# Side-chain swaps in a nanobody against a Flavobacterium T9SS sorting domain

A tyrosine sits at the center of this site, on a strand, offering a ring to pack against and a hydroxyl for hydrogen bonds. Around it lie a phenylalanine, a leucine and several charged side chains. The target is a T9SS type B sorting domain-containing protein from Flavobacterium, possibly just one domain of it, and the binder is a 112-residue nanobody. All structures and shifts in binding are computed predictions, unchecked by experiment.

Target sequence: MLIIRITVYDNKGCATVTIPVTVINYPNYFTPNGDDHNEFWNIGDLEKDPNAKNYIFDRYGKLLKQIKPSRSSGWDGTMNAQQLPSTDYWFTVTYTENGEIKEFKAHFSLKR

Starting nanobody: EVQLVESGGGLVQAGGSLRLSCVASGIIDSYGPMAWYRQPPGNERDWVATILRKDKNYADSVKGRFTVSRDNAKNTLYLQMNSLEPEDTATYYCWDTDNDIWGQGTLVTVSS

In silico complex, binder last:
């Protein structure tokens, strides 16, 4: 997880505000096809945060899996032992920053 | 330690309405997702709705007729079911994903 600070200046060059911006890197895809490469999807940036929770959904909003990035190798692309289709999936990750619960949402691709 | 109890099921005529409740006996994460599932007689359990914080998502078969909601002060998840059809006949279950706990179910029968 990367924190970037953005400082806004007025037209006289004086700083008016500095804003921290959190950047979370995540894999855009994975390939759970049984070749022992890219078999799991997870957010490696959050593996050291024991409070982070990552929820994976299909395109309809059905919850498919919960991952705690610090405690799991990730999602293998199945639900109830059934392989799910090669398409896009969405996630919401929640984490704590400065005593507040924050969330980040994005999507990734399952490719077989 | 956390237990979920569904209620509000019963027999209703097609076109009617019911409101299901799911009460948690314990501390649940009000920011974690909860879901409704249903199991029609002789069939597998089907996803109905998910709520995560402010986000509500529904299976296509219930969109516009069902509304999921949550009262965190009462540790209660609701499912308002309107315009019921015989195909909605099922045992309805609530699911707390963080604790991986299901309720015992409440039976809904919609007569034609």
């Amino acid at each position: 997880m990367l924190i970037i600070r953005i400082t806004v200046y007025d037209n006289k060059g004086c700083a008016t505000v500095t804003i921290p911006v959190t950047v979370i890197n995540y894999p855009n895809y994975f390939t759970p096809n049984g070749d022992d490469h890219n078999e799991f999807w997870n957010i490696g940036d959050l593996e050291k945060d024991p409070n982070a929770k990552n929820y994976i959904f299909d395109r309809y909003g059905k919850l498919l899996k919960q991952i705690k990035p610090s405690r799991s190798s990730g999602w293998d692309g199945t639900m109830n032992a059934q392989q799910l289709p090669s398409t896009d999936y969405w996630f919401t990750v929640t984490y704590t920053e400065n005593g507040e619960i924050k969330e980040f949402k994005a999507h990734f691709s399952l490719k077989r | 330690e956390v237990q979920l109890v569904e209620s509000g099921g019963g027999l209703v005529q097609a076109g009617g309405s019911l409101r299901l409740s799911c009460v948690a006996s314990g501390i649940i994460d009000s920011y974690g997702p909860m879901a409704w599932y249903r199991q029609p007689p002789g069939n597998e359990r089907d996803w109905v709705a998910t709520i995560l914080r402010k986000d509500k998502n529904y299976a296509d078969s219930v969109k516009g007729r069902f509304t999921v909601s949550r009262d965190n002060a009462k540790n209660t998840l609701y499912l308002q079911m309107n315009s019921l059809e015989p195909e909605d006949t099922a045992t309805y279950y609530c699911w707390d994903t963080d604790n991986d706990i299901w309720g015992q179910g409440t039976l809904v029968t919609v007569s034609s």

Numbering runs sequentially along each chain and follows no antibody scheme. At the start, binder Pro33, Leu52, Trp95 and Thr97 cover the target patch formed by Tyr55, Phe57 and Leu63. Binder Trp47 rests on the target loop spanning Tyr60 to Lys62. Binder Asp29 and Asp98 pair with target Lys53, while binder Arg53 and Asp55 pair with target Glu103 and Lys105, respectively.

Every swap is in the binder. Each design is built on and compared with the baseline, the best design so far, and its swaps are kept only if it improves on that baseline.

## 1. p.Leu52Ser and p.Trp95Tyr

This pair is strongly disfavored by the calculation. In the baseline, CDR2 Leu52 packs against target Tyr55, Phe57 and Thr92, and CDR3 Trp95 against target Leu63. The design has no reliable pose. Both swaps remove nonpolar surface, and their effects cannot be separated.

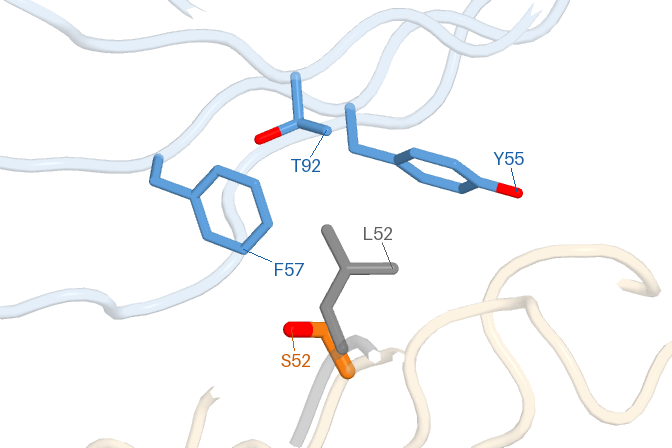
p.Leu52Ser near target Tyr55, Phe57 and Thr92, with the old side chain gray, the new one orange and target residues blue. In every panel, a dashed line is a polar contact in that particular model; the text goes by what most predictions agree on, which may be fewer bonds.

## 2. p.Thr97Gly

The calculation favors this swap, and Gly97 enters the baseline. CDR3 Thr97 packs against target Leu63, whereas glycine only grazes it. Losing a contact does not explain the gain, though a more flexible backbone may help the loop settle.

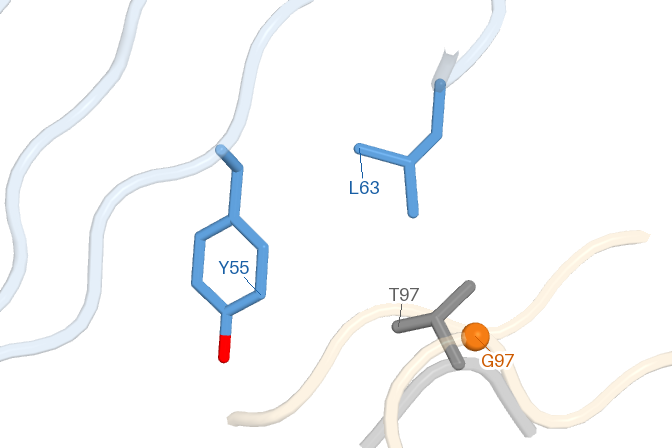
p.Thr97Gly beside target Tyr55 and Leu63.

## 3. p.Pro33Leu, p.Leu52Ala and p.Tyr58Phe

Together these swaps are heavily disfavored. CDR1 Pro33 normally lies against target Tyr55 and Leu63, while CDR2 Tyr58 just brushes target Tyr60. No dependable pose emerges. Alanine probably leaves a gap where binder Leu52 meets the aromatic rings, but any of the three could contribute.

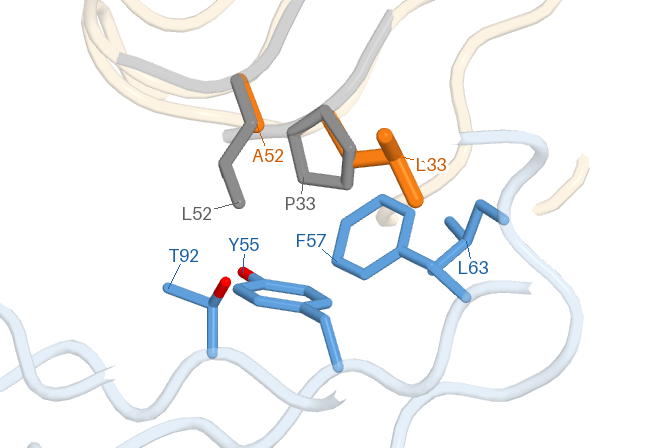
p.Pro33Leu and p.Leu52Ala, overlaid on the earlier pose, with target Tyr55, Phe57, Leu63 and Thr92.

## 4. p.Asp55Ile

The calculation strongly disfavors isoleucine here. CDR2 Asp55 forms a salt bridge with target Lys105 but also sits near the like charge of target Glu103. Isoleucine would relieve that repulsion, yet the pose becomes uncertain. A purely nonpolar side chain probably suits these charged neighbors poorly.

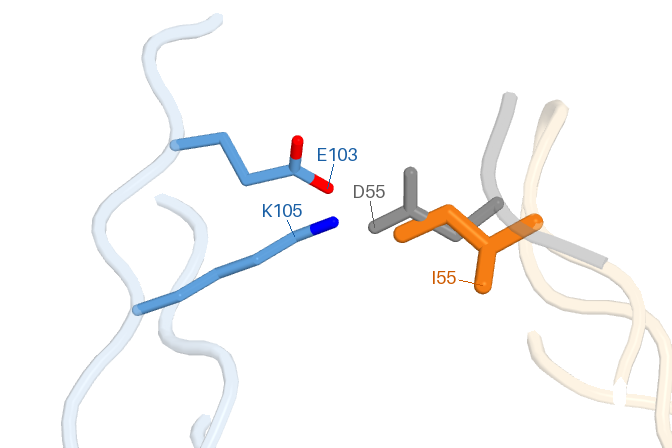
p.Asp55Ile next to target Glu103 and Lys105.

## 5. p.Asp98Glu

This swap is neither favored nor disfavored, so the baseline keeps Asp98. Both CDR3 acids form a salt bridge with target Lys53 and hydrogen bonds with target Tyr55 and Gln66. The longer glutamate also packs against the lysine, to no evident benefit.

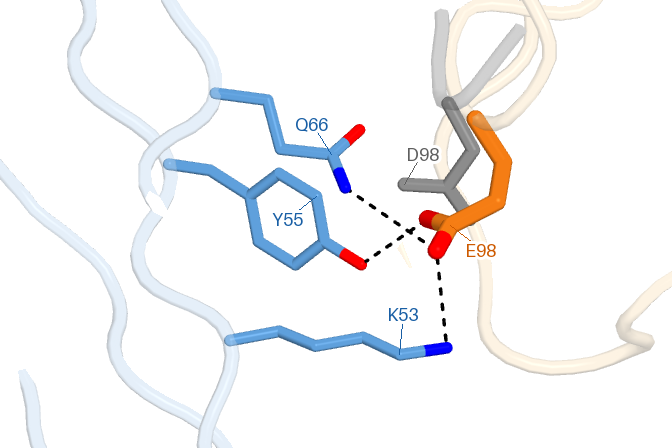
p.Asp98Glu among target Lys53, Tyr55 and Gln66.

## 6. p.Asn57Leu

Leucine at this position is sharply disfavored. CDR2 Asn57 lies against target Gly61, and the design gives no trustworthy pose. Glycine leaves the loop backbone exposed, which plausibly suits an amide better than a branched hydrocarbon.

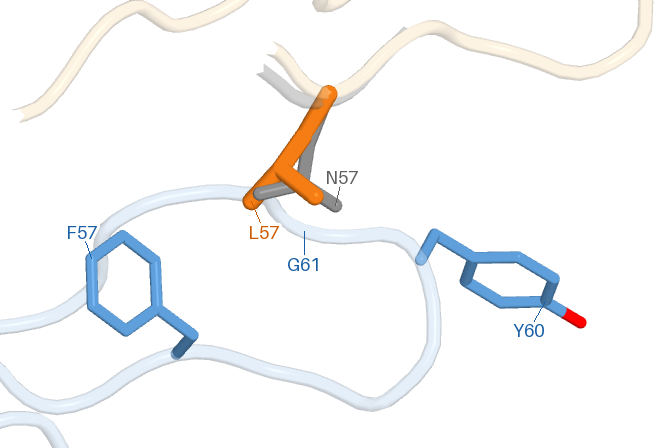
p.Asn57Leu near target Phe57, Tyr60 and Gly61.

## 7. p.Tyr31Gln and p.Thr50Leu

The pair is favored by the calculation, and both swaps join the baseline. In CDR2, Thr50 hydrogen-bonds to the backbone of target Gly61. Leu50 instead packs against target Phe57 and Leu63, and binder Asn57 takes up a hydrogen bond to that backbone. In CDR1, Gln31 loses the tyrosine's contact with target Ile101 and finds no steady partner. Better hydrophobic coverage is a plausible explanation, although neither swap is tested alone.

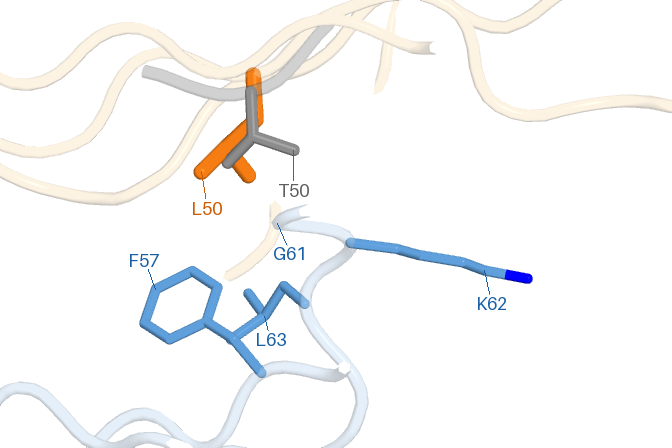
p.Thr50Leu with target Phe57, Gly61, Lys62 and Leu63.

## 8. p.Leu52Trp, p.Arg53Asn and p.Trp95Phe

The calculation heavily disfavors this combination, and no reliable pose remains. Tryptophan may crowd the space binder Leu52 fills beside target Tyr55 and Phe57. Asparagine lacks the charge that pairs CDR2 Arg53 with target Glu103, and phenylalanine offers target Leu63 a smaller ring. The cause cannot be narrowed to one swap.

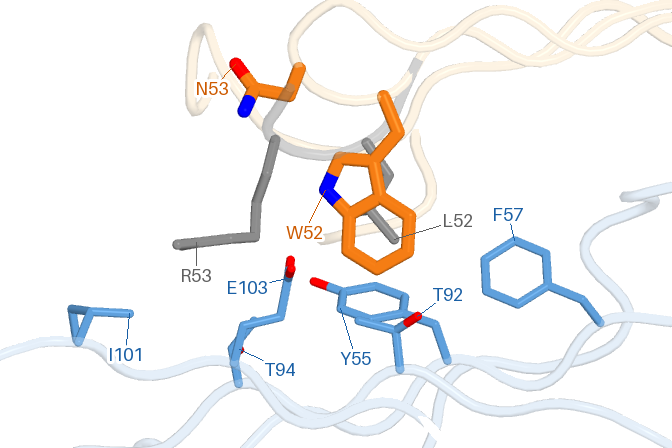
p.Leu52Trp and p.Arg53Asn facing target Tyr55, Phe57, Thr92, Thr94 and Glu103.

## 9. p.Leu50Tyr

Tyrosine is strongly disfavored here. Binder Leu50 nestles against target Phe57 and Leu63, but with the ring in its place the complex cannot be modelled with confidence. The space probably accommodates threonine or leucine more readily than a long, rigid side chain.

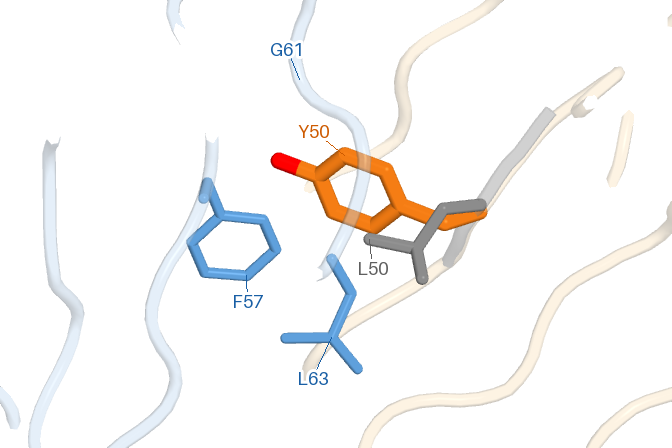
p.Leu50Tyr beside target Phe57, Gly61 and Leu63.

## 10. p.Arg53Ser

The calculation disfavors this swap. Binder Arg53 packs against target Thr94 and Glu103 and forms a salt bridge with the latter. Serine hardly reaches the glutamate, so the loss could reflect either length or charge.

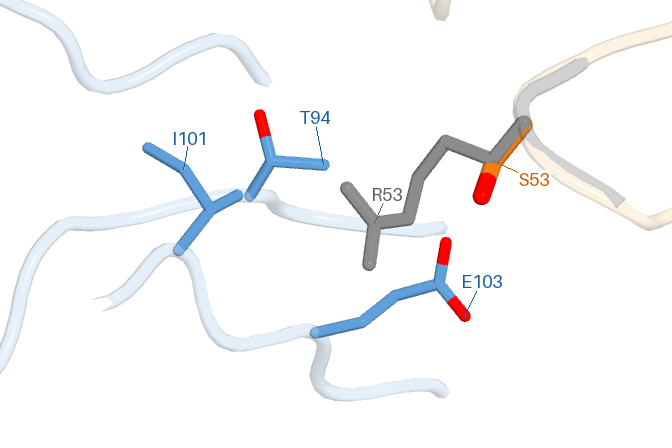
p.Arg53Ser near target Thr94, Ile101 and Glu103.

## 11. p.Arg53Gln

Glutamine is also disfavored relative to the arginine baseline. It is long enough to pack against target Glu103, but the salt bridge and the contact with target Thr94 are gone. Taken with the serine result, this suggests that touching the glutamate is insufficient and that positive charge matters.

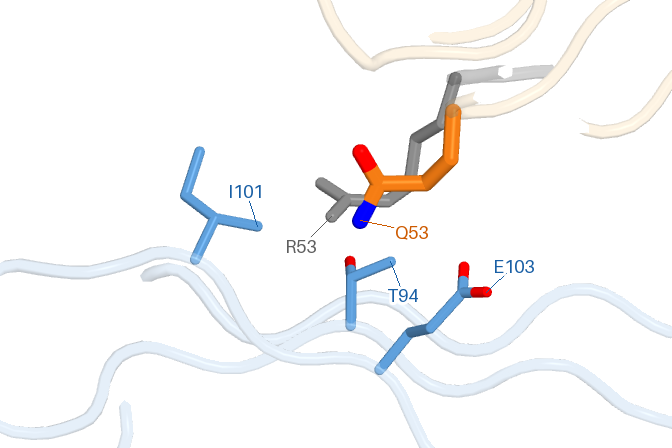
p.Arg53Gln with target Thr94, Ile101 and Glu103.

## 12. p.Leu52Glu

On its own, this swap is heavily disfavored. The packing of binder Leu52 against target Tyr55, Phe57 and Thr92 gives way to an uncertain pose. Burying a carboxylate there would likely strip away its water without supplying a compensating charge.

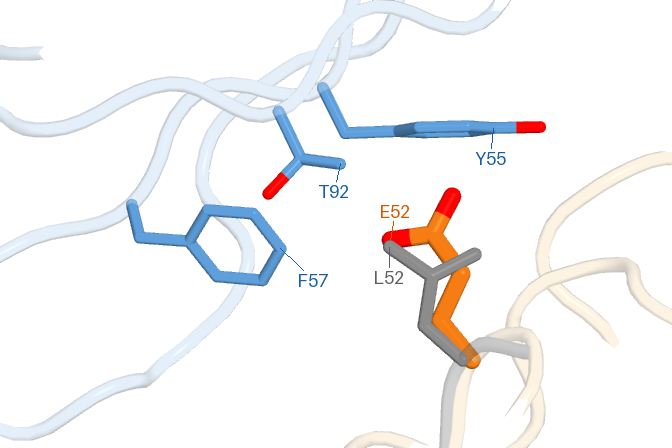
p.Leu52Glu, superposed on the earlier pose, with target Tyr55, Phe57 and Thr92.

## 13. p.Asp55Asn, p.Asn57Asp and p.Asp98Val

The calculation sharply disfavors the trio and finds no dependable pose. Binder Asp55 and Asp98 lose the charges that pair with target Lys105 and Lys53. At binder position 57, the amide that hydrogen-bonds to target Gly61 becomes an acid unable to donate such a bond. Any of these losses might matter.

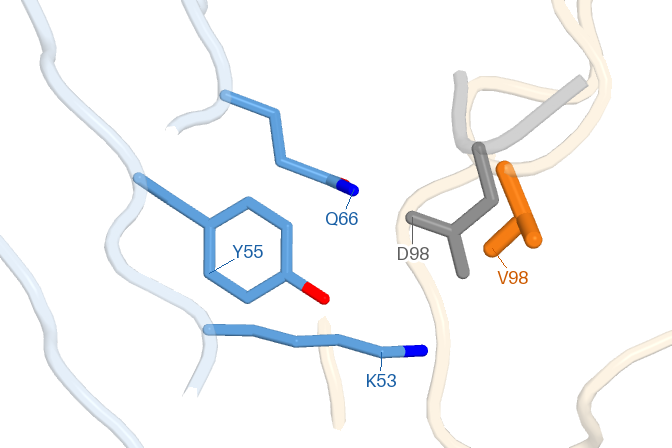
p.Asp98Val, laid onto the earlier pose, with target Lys53, Tyr55 and Gln66.

## 14. p.Pro33Val, p.Asp55Thr and p.Trp95Tyr

This combination is favored, and all three swaps pass into the baseline. Binder Val33 keeps proline's packing against target Tyr55 and Leu63. Binder Thr55 trades the salt bridge with target Lys105 for a hydrogen bond, removing the repulsion from target Glu103 while staying polar, unlike isoleucine. Binder Tyr95 only skims target Leu63.

Elsewhere, binder Gln31, Leu50 and Asp98 gain packing against target Ile101, Lys62 and Tyr55, respectively. No single swap can be credited. Because Tyr95 is tolerated here, Ser52 becomes the likelier liability in design 1.

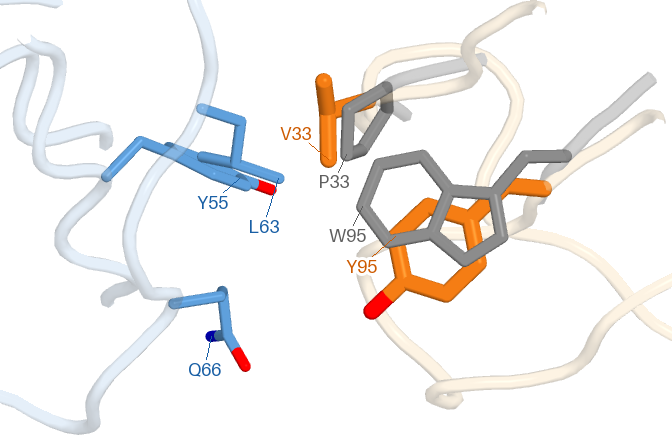
p.Pro33Val and p.Trp95Tyr near target Tyr55, Leu63 and Gln66.

## 15. p.Leu50Thr, p.Leu52Pro and p.Thr55Asp

These swaps are strongly disfavored by the calculation, with no credible pose. Two restore starting residues, giving up the packing of binder Leu50 and returning an acid beside target Glu103. Both are compatible with the starting pose, so suspicion falls on Pro52, which shortens the reach toward target Tyr55 and Phe57 and may distort CDR2.

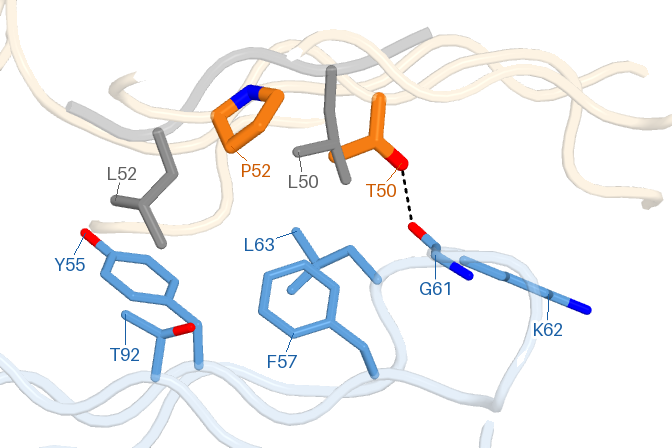
p.Leu50Thr and p.Leu52Pro with target Tyr55, Phe57, Gly61, Leu63 and Thr92.

## 16. p.Leu52Asn and p.Tyr58Lys

The calculation heavily disfavors this pair, leaving the pose unresolved. Asparagine is close to leucine in size but would press a polar amide against target Tyr55 and Phe57. Binder Tyr58 has only a glancing contact with target Tyr60, although its replacement could still contribute.

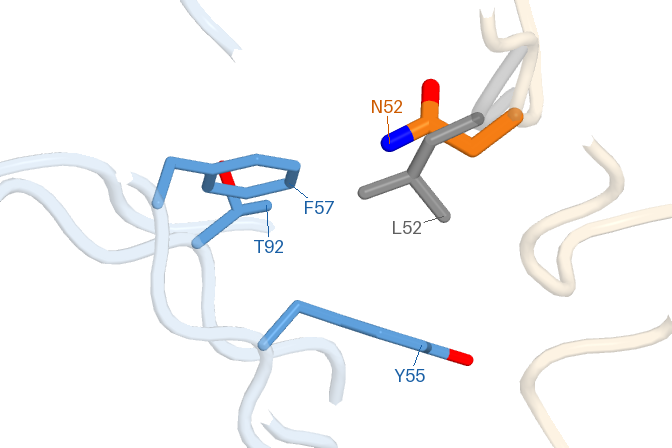
p.Leu52Asn, overlaid on the earlier pose, beside target Tyr55, Phe57 and Thr92.

## 17. p.Leu50Lys and p.Thr55Ser

This design is sharply disfavored and has no reliable pose. Binder Leu50 packs against target Phe57, Lys62 and Leu63, so lysine would bring a charge onto a largely nonpolar surface and near another lysine. Serine retains a hydroxyl that could bond to target Lys105, making it the less likely cause.

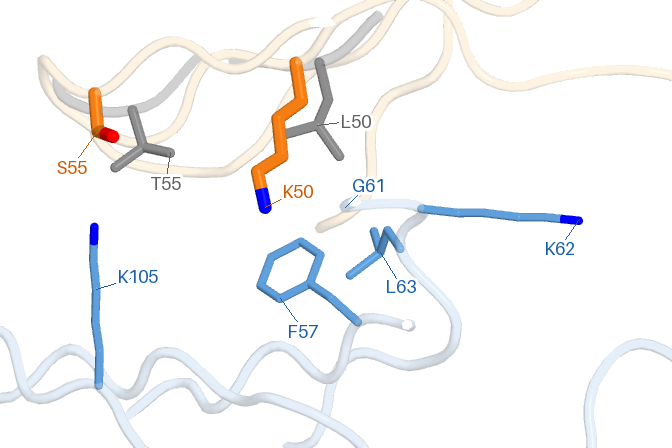
p.Leu50Lys and p.Thr55Ser with target Phe57, Lys62, Leu63 and Lys105.

## 18. p.Leu52Lys

Lysine at this position is strongly disfavored. No convincing pose replaces the leucine's contacts with target Tyr55, Phe57 and Thr92. Since glutamate fares similarly, the patch appears to reject either charge.

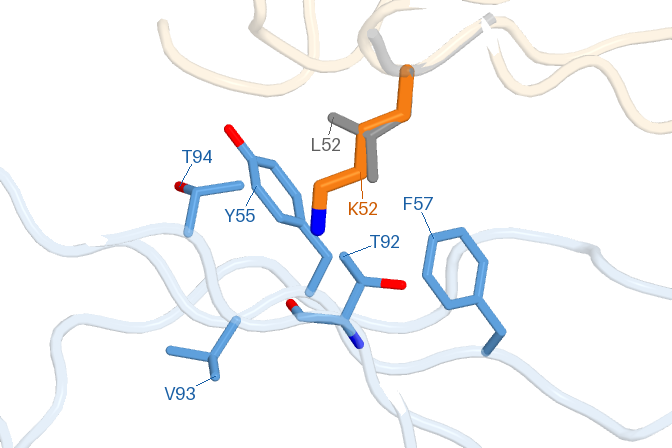
p.Leu52Lys, superposed on the earlier pose, near target Tyr55, Phe57 and Thr92.

## 19. p.Tyr95Arg and p.Asp98Trp

The calculation disfavors this pair. Binder Trp98 spreads across target Lys53, Tyr55, Gln66 and Ile67, and the backbone of binder Gly97 gains a hydrogen bond to target Gln66. Binder Arg95 only brushes target Leu63 and Gln66. The added contacts apparently fail to offset losing the aspartate's salt bridge to Lys53 and hydrogen bond to Tyr55, though the arginine may carry its own cost.

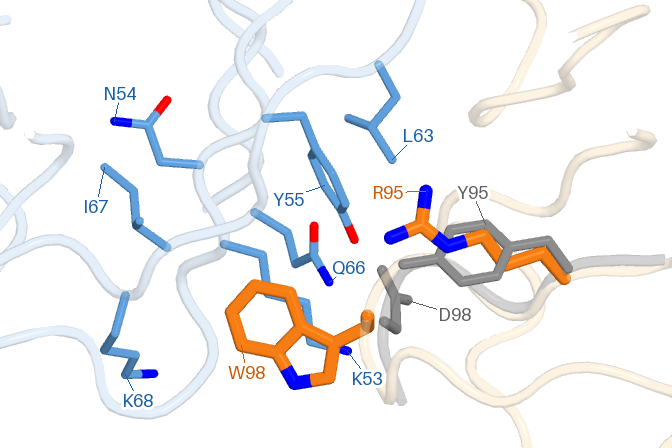
p.Asp98Trp and p.Tyr95Arg among target Lys53, Tyr55, Leu63, Gln66 and Ile67.

## The resulting nanobody

Design 14 is the best overall. It carries p.Tyr31Gln, p.Pro33Val, p.Thr50Leu, p.Asp55Thr, p.Trp95Tyr and p.Thr97Gly. The calculation strongly favors it over the starting nanobody and models its interface with confidence.

Final sequence: EVQLVESGGGLVQAGGSLRLSCVASGIIDSQGVMAWYRQPPGNERDWVALILRKTKNYADSVKGRFTVSRDNAKNTLYLQMNSLEPEDTATYYCYDGDNDIWGQGTLVTVSS

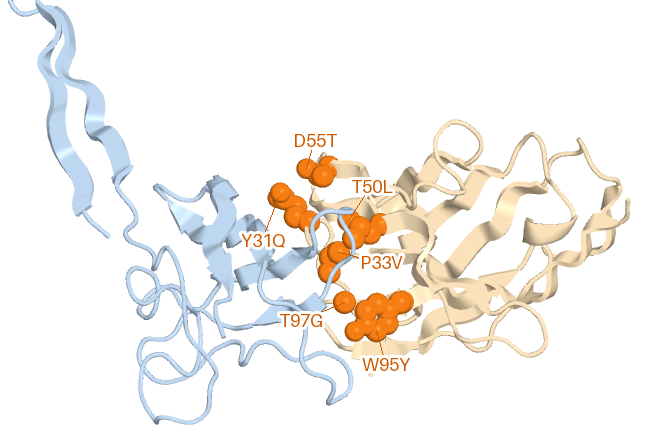
The whole final complex, with the target pale blue, the binder pale orange and side chains that differ from the start as orange spheres.

## What this target wants from a binder

The predictions favor medium-sized aliphatic side chains over target Tyr55, Phe57 and Leu63, supplied by binder Val33, Leu50 and Leu52. Every design that replaces Leu52 fares far worse, although only the charged replacements are tested alone. Glycine is preferred to threonine at binder position 97, so extra contact is not always useful.

Around that center, the predictions favor matched polar partners: arginine at binder position 53 for target Glu103, an acid of either length at 98 for target Lys53, and asparagine at 57 for the backbone of target Gly61. At binder position 55, a neutral hydrogen-bonding threonine suits target Lys105, on evidence from a combined design. Binder Asp29 and Trp47 keep their contacts with target Lys53 and the Tyr60 loop, but neither is varied.

The calculation argues against charge at binder position 52, tyrosine and probably lysine at 50, purely nonpolar side chains at 55 or 57, and giving up the charge at 53 or, less certainly, at 98.